Mutations in an antibody Fv directed at ferredoxin

The target was ferredoxin from Burkholderiales.

Target sequence: MNPAGHEVEVRPQGWRFDARPGESLLRAAARAGIRLPSSCRNGTCRTCLCRLVAGEVAYLVEWPGVSADEKAQGWILPCVAQALAPVAIEAPQATPLPPKPPPSTLLTGARRA

Starting VH and VL, each numbered sequentially: VH: QVQLQESGPGLVKPSETLSLTCTVSGFSLSNNSSHWVRQAPGKGLEWLGVIYYNEKTKYNTPFTSRLTISVDTSKNQFSLKLSSVTAADTAVYYCARNVNGMFDHWGQGTLVTVSS VL: EIVLTQSPDFQSVTPKEKVTITCRASQSVQFLLHWYQQKPDQSPKLLIKHAKTLESGIPSRFSGSGSGTDFTLTINSLEAEDAATYYCQQSYGLLRTFGQGTKLEIK

Predicted complex (target, then binder):
Amino acid sequence: MNPAGHEVEVRPQGWRFDARPGESLLRAAARAGIRLPSSCRNGTCRTCLCRLVAGEVAYLVEWPGVSADEKAQGWILPCVAQALAPVAIEAPQATPLPPKPPPSTLLTGARRA
Amino acid sequence: QVQLQESGPGLVKPSETLSLTCTVSGFSLSNNSSHWVRQAPGKGLEWLGVIYYNEKTKYNTPFTSRLTISVDTSKNQFSLKLSSVTAADTAVYYCARNVNGMFDHWGQGTLVTVSS
Amino acid sequence: EIVLTQSPDFQSVTPKEKVTITCRASQSVQFLLHWYQQKPDQSPKLLIKHAKTLESGIPSRFSGSGSGTDFTLTINSLEAEDAATYYCQQSYGLLRTFGQGTKLEIK
């Protein structure tokens, strides 16, 4: 498959998903059925903090809530970080999201358990 | 100290394969993306492609059929092969490290001339 | 696929003048736009990262502004050593691209 973005690997689980340009890792993970930790989703509460093992990110906000020391040690905020290359993150607390039903031509029935 | 150094033949015959190696020091190829950029005489910078930490590649559209980038992390080297060259491929070739979307360190560049 | 168009292609400038170079992207690149300086027979040198931030060691006479599609590099009081070619580069898209370059020469 020829992905529309960059591959993200979640360790230790070994899950993979694609992150599109301009898309946060949090949003990309959710689209692929993976729940990353989050609360504020604006980069201030640090609930989403995880370690970037390899790859490159840039932030969607000017002042992400991560210190210079934390950045140097590889800490990132997936809720406001986008991938600029394939990345590997350590997110041992990530869990699967329930599968979504397939979309239909009528949206009134799209969200059934 | 981060350094990149291009090496390879400076003269290549038309229709043959241009082959270059970039030797790096001061950083790990297994954690960074490794790029090739070229510049034809008197022209602008042209991004050729990248090899990522996971050894997957992405090539600029005009080069997808002719370009191969590879890496040997144990030797701190990554390489470029460009097949079926013509005079239009005459250029200075740079290897470069990209960090967070920016080319922060470049090799000194090597001129490759395609001529009979 | 993201095209960066610089203006002007060439400018002859007088020392101490304010110089403005523009870079226009064919689609939004957010603030993922970077500027490089290349002197004759040298490798490019990173000047400005993420549209506005000076790289370490770059003189404060250089500044950058813009976001989205329209970006500007400004040299507030040009010095003779600033004669060079300047390139913008975007890192938003899957493929990296450079603008065509702007050459500054001293009158």

All structures and outcomes below came from computational prediction, and none was measured in an assay.

1. The first design changed N to S at VH position 98, in CDR-H3, where the asparagine only grazed target E56. After this mutation, the binder was predicted to bind far more tightly. The serine hydrogen-bonded to E56, VL R96 gained a salt bridge to the same glutamate, and the backbones of VH N31 and target G55 formed a hydrogen bond. VL Y92 and L94 lost some contacts around target P21 and G22. The small hydroxyl side chain probably let E56 settle among several partners. This became the working design.

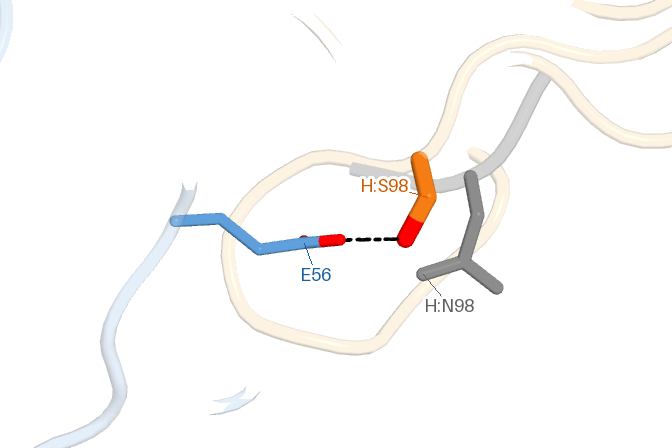
N to S at VH position 98 beside target E56, with the old side chain gray, the new one orange and the target blue. Each close-up shows one of several predicted models, with close polar atoms joined by dashes; a bond that most other predictions lack is treated as absent in the text.

2. N was changed to E at VH position 100, whose backbone hydrogen-bonded to target E56. For this mutation, predicted binding got better. The glutamate kept the backbone bond, and it also packed against target K71 and formed a salt bridge with it. Pairing an acid with that helix lysine likely explained the gain, and the mutation was carried forward.

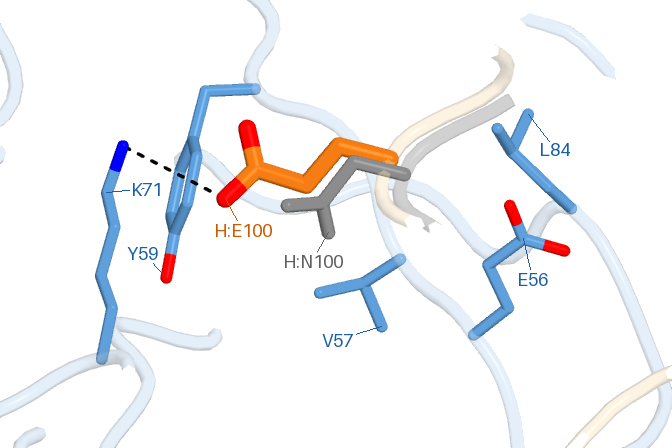
N to E at VH position 100, with target E56, V57, Y59 and K71.

3. L was changed to W at VL position 32, in CDR-L1, where the leucine lightly touched target A58, Q82 and L84. With this mutation, the modelled association deteriorated sharply. The tryptophan lay against target A58, Y59, L60 and Q82, so the contacts alone did not explain the loss. The large ring may have been hard to accommodate, and leucine was retained.

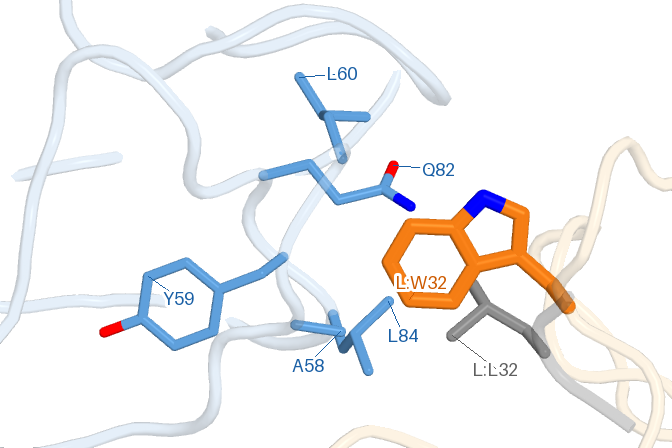
L to W at VL position 32, with target A58, Y59, L60 and Q82.

4. This design combined Y to F at VH position 53 with V to T at VH position 99. The CDR-H2 tyrosine rested on target A54, P86 and V87, while the valine backbone bonded to target E56. When both mutations were made, binding was predicted to be comparable. The phenylalanine covered the same patch plus target G55, and the threonine kept the backbone bond, suggesting that the tyrosine hydroxyl was dispensable. Neither mutation was kept.

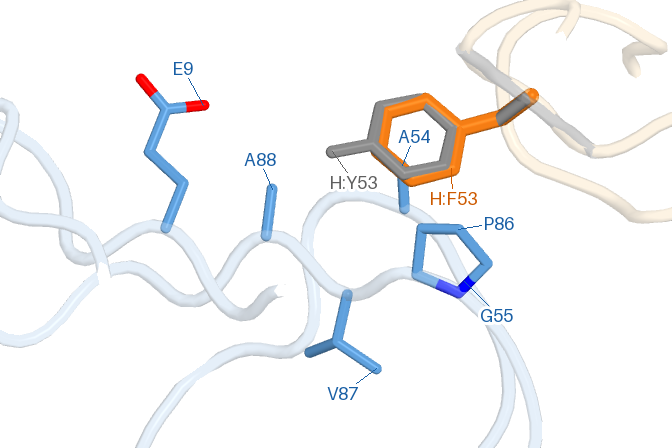
Y to F at VH position 53, with target A54, G55, P86 and V87.

5. G was changed to I at VH position 101, another CDR-H3 residue bonded through its backbone to target E56. The resulting complex was predicted to be much looser than that of the working design. The variant could not be placed reliably on the target, leaving its contacts unknown. A branched side chain may have crowded the site or distorted the loop around E56. Glycine stayed.

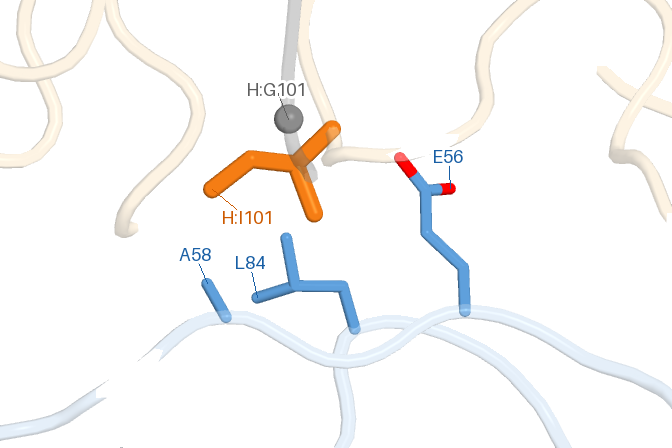
G to I at VH position 101, overlaid on the earlier design's pose, with target E56, A58 and L84.

6. Y was changed to D at VH position 53, replacing the ring that covered target A54, P86 and V87. What this produced was weaker predicted binding. The aspartate only brushed target A54 and G55, although VL L94 gained a contact with target P3. A short, charged side chain probably suited this nonpolar patch less well than either aromatic ring, and the mutation was dropped.

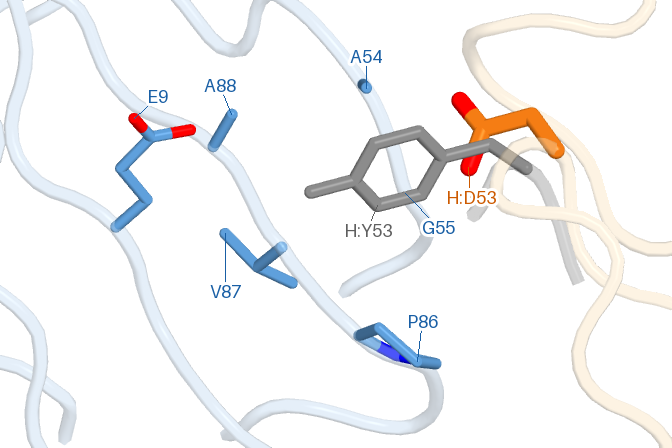
Y to D at VH position 53, with target A54, G55, P86 and V87.

7. N to P at VH position 54 was paired with K to T at VH position 58, both in CDR-H2. The asparagine packed against target P86, and the lysine just reached target P3. After these mutations, the binder was expected to bind far more loosely. Neither new residue held a steady contact, and VH Y53 lost its packing on target A54, P86 and V87, while VH E100 gained contact with target A58. Proline may have reshaped the loop, but the two effects were not separated. Both mutations were discarded.

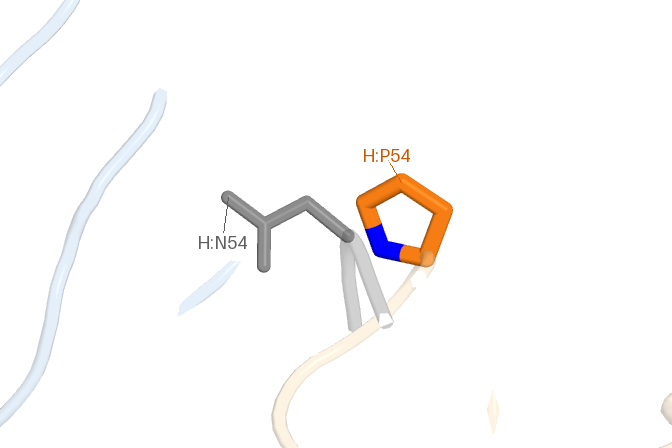
N to P at VH position 54, with the old binder overlaid on the new pose and no target residue near enough to draw.

8. S was changed to H at VH position 98, where the serine hydrogen-bonded to target E56. Here, computed binding got worse. The histidine bonded to E56 and packed against it, but E56 lost its salt bridge with VL R96 and its bond to the VH V99 backbone. Packing between VH E100 and target K71 also disappeared. The ring likely displaced the glutamate's other partners, and serine was retained.

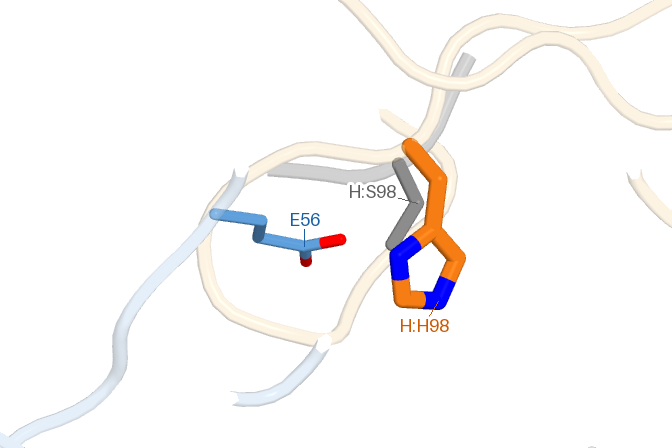
S to H at VH position 98, with target E56.

9. This design joined N to K at VH position 31, in CDR-H1, with L to S at VL position 94, in CDR-L3. The asparagine shared a backbone hydrogen bond with target G55, and the leucine lay against target A4 and H6. With both mutations, the predicted association improved. The lysine kept the bond and packed against target A54, despite the like charge of target R51 nearby. The serine only skimmed target P3 and H6, and VL K52 gained packing with target E62. The added packing may have helped, though neither mutation was tested alone. Both entered the working design.

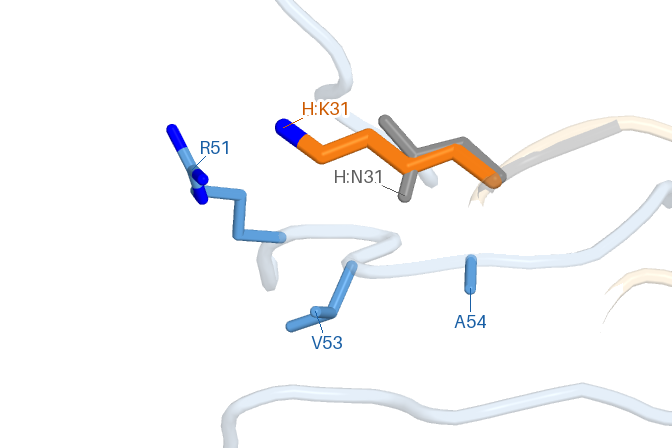
N to K at VH position 31, with target R51, V53 and A54.

10. E was changed back to N at VH position 100, where the glutamate made a backbone bond to target E56 and a salt bridge to target K71. When this was done, binding was predicted to be poorer. The asparagine bonded instead to the backbone of target V57, and VL K52 lost its packing with target E62. Removal of the charge pair was the likely cause, and glutamate stayed.

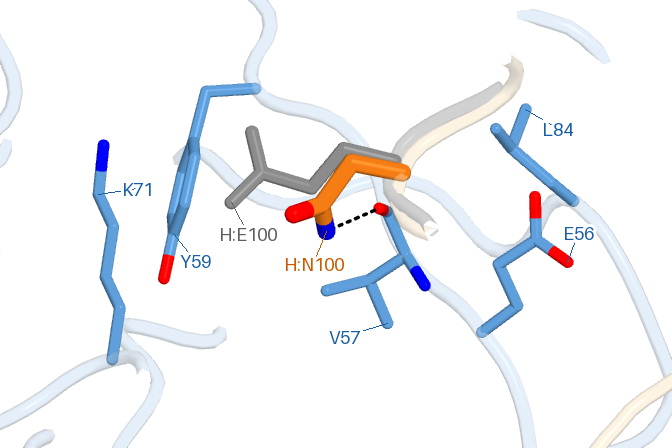
E to N at VH position 100, with target E56, V57, Y59 and K71.

11. S to H at VH position 98 was combined with S to M at VL position 94. The first serine bonded to target E56, and the second grazed target P3 and H6. The complex bearing both mutations was modelled as looser than that of the working design. The methionine packed against target G5 and H6. The histidine bonded to and packed against E56, which again lost VL R96 and VH V99 as partners. The resemblance to design 8 pointed to the histidine, and neither mutation was kept.

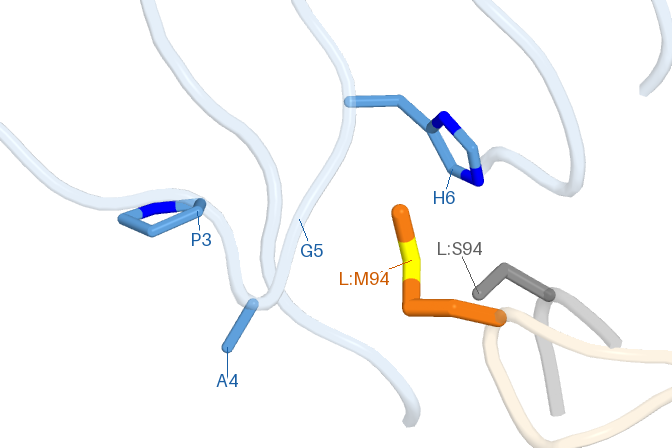
S to M at VL position 94, with target P3, A4, G5 and H6.

12. S was changed to Y at VH position 33, a CDR-H1 site in marginal contact with target E56 and A85. What followed was weaker computed binding. The tyrosine packed against target G55, E56 and A85 and bonded to the backbones of target E56, A85 and P86. VH Y53 and VL L32 also gained contacts. However, E56 lost its links to VL R96 and VH V99, and VH N54 left P86. Disturbing the E56 network probably outweighed the additions, and serine was retained.

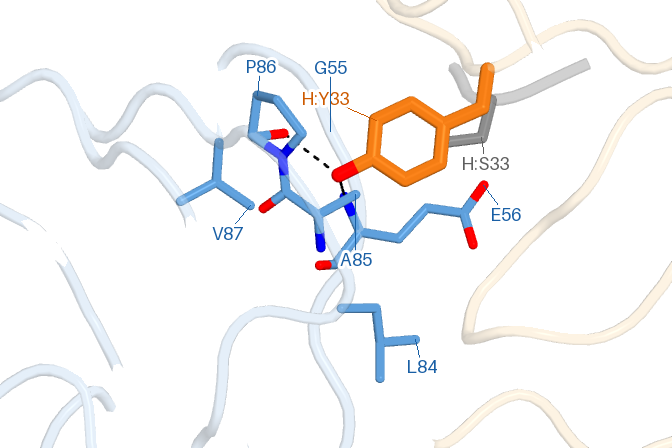
S to Y at VH position 33, with target G55, E56, A85 and P86.

13. E to N at VH position 100 was paired with K to N at VL position 52, in CDR-L2. The old residues formed salt bridges with target K71 and E62, respectively. After these mutations, the binder was predicted to bind more loosely. Both bridges disappeared, although VH N100 kept the backbone bond to target E56 and VL N52 hydrogen-bonded to E62. E56 also exchanged its bond to VH V99 for one to VH S33. Lost charge pairing was a plausible cause, but the VH mutation was unfavorable alone, so the role of VL K52 remained uncertain. Neither mutation was adopted.

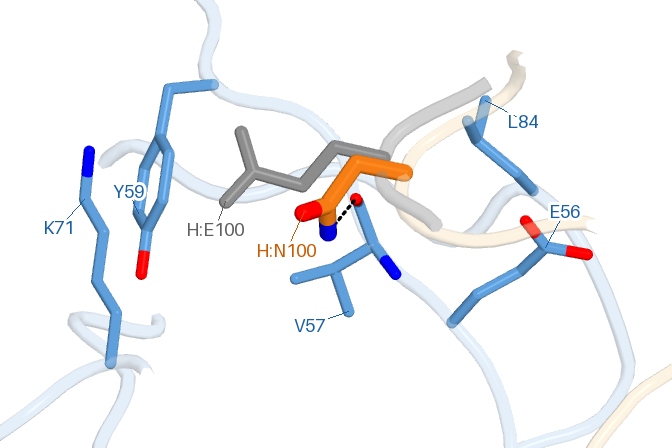
E to N at VH position 100, with target E56, V57, K71 and L84.

14. Y was changed to L at VL position 92, in CDR-L3, where the ring rested on target P21. For this mutation, predicted binding stayed about where it was. The leucine made only glancing contact with target G22 and Q82, suggesting that the packing on P21 contributed little. The working design kept tyrosine.

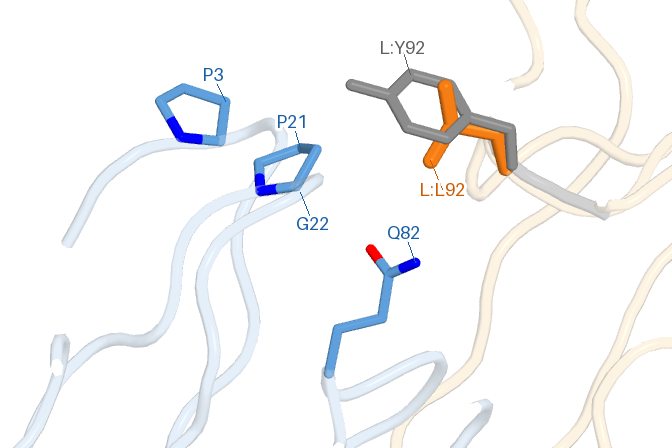
Y to L at VL position 92, with target P3, P21, G22 and Q82.

15. V was changed to K at VH position 99, which bonded to target E56 through its backbone. With this mutation, the modelled association seemed to hold. Lysine preserved the bond, as threonine had, so this position probably acted mainly through its main chain. Valine remained.

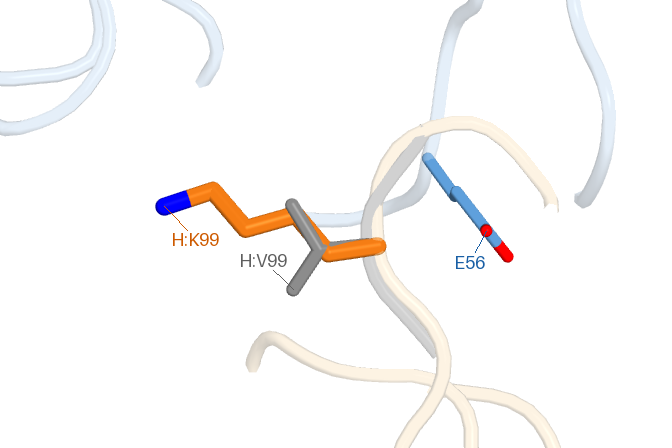
V to K at VH position 99, with target E56.

16. L to I at VH position 29, in CDR-H1, was combined with E to Q at VL position 55, in CDR-L2. Neither old residue touched the target consistently. When both mutations were made, binding was expected to be comparable. The new residues also lacked steady contacts, which likely explained the result, and VL K52 lost its packing with target E62 at no evident cost. Neither mutation was carried forward.

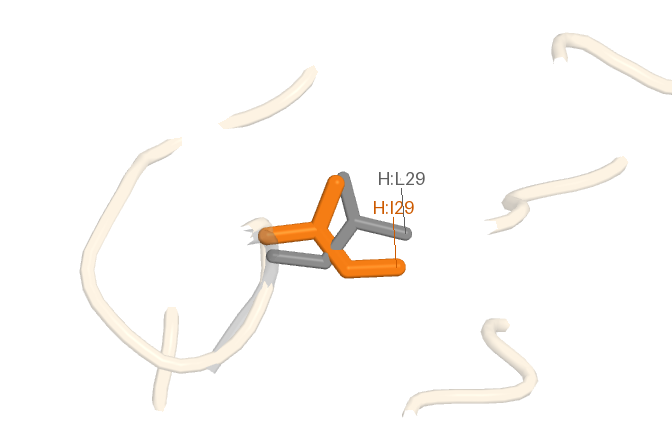
L to I at VH position 29, with no target residue near enough to draw.

17. S was changed back to N at VH position 98, where the serine hydrogen-bonded to target E56. The resulting complex was predicted to be far looser than that of the working design. The asparagine scarcely reached E56, which gained a bond to VH S33 but lost those to the backbones of VH V99, E100 and G101. Like histidine, asparagine was probably a poorer fit than serine for seating the glutamate against CDR-H3. Serine was retained.

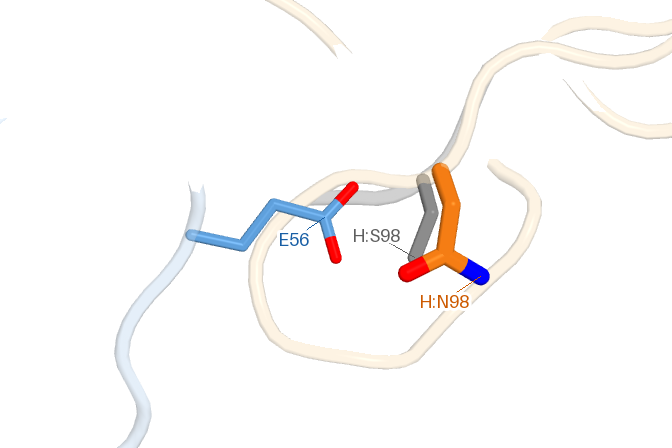
S to N at VH position 98, with target E56.

Design 9 was the best overall, with a confidently modelled interface and far better predicted binding than the start. It carried N to K at position 31, N to S at position 98 and N to E at position 100 in VH, and L to S at position 94 in VL.

Final sequences: VH: QVQLQESGPGLVKPSETLSLTCTVSGFSLSKNSSHWVRQAPGKGLEWLGVIYYNEKTKYNTPFTSRLTISVDTSKNQFSLKLSSVTAADTAVYYCARSVEGMFDHWGQGTLVTVSS VL: EIVLTQSPDFQSVTPKEKVTITCRASQSVQFLLHWYQQKPDQSPKLLIKHAKTLESGIPSRFSGSGSGTDFTLTINSLEAEDAATYYCQQSYGSLRTFGQGTKLEIK

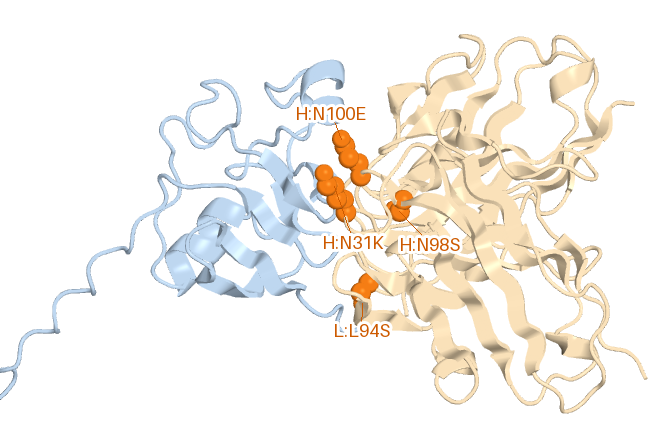
The final complex, with the target pale blue, the binder pale orange and the side chains that differ from the start as orange spheres.

Above all, the predictions favored a binder that surrounded target E56 with a small hydroxyl side chain at VH 98, the backbone of VH 99 to 101 and a salt bridge from VL R96. They also favored an acid at VH 100 facing target K71, and an aromatic ring at VH 53 over target A54, P86 and V87. Lysine at VH 31 and serine at VL 94 were favored as a pair, while VH 99 and VL 92 tolerated the replacements tried.

The predictions disfavored larger side chains at VH 33, VH 98, VH 101 and VL 32, as well as aspartate at VH 53 and the combination of proline at VH 54 with threonine at VH 58. Extra contacts did not improve predicted binding when they came at the expense of the network around target E56.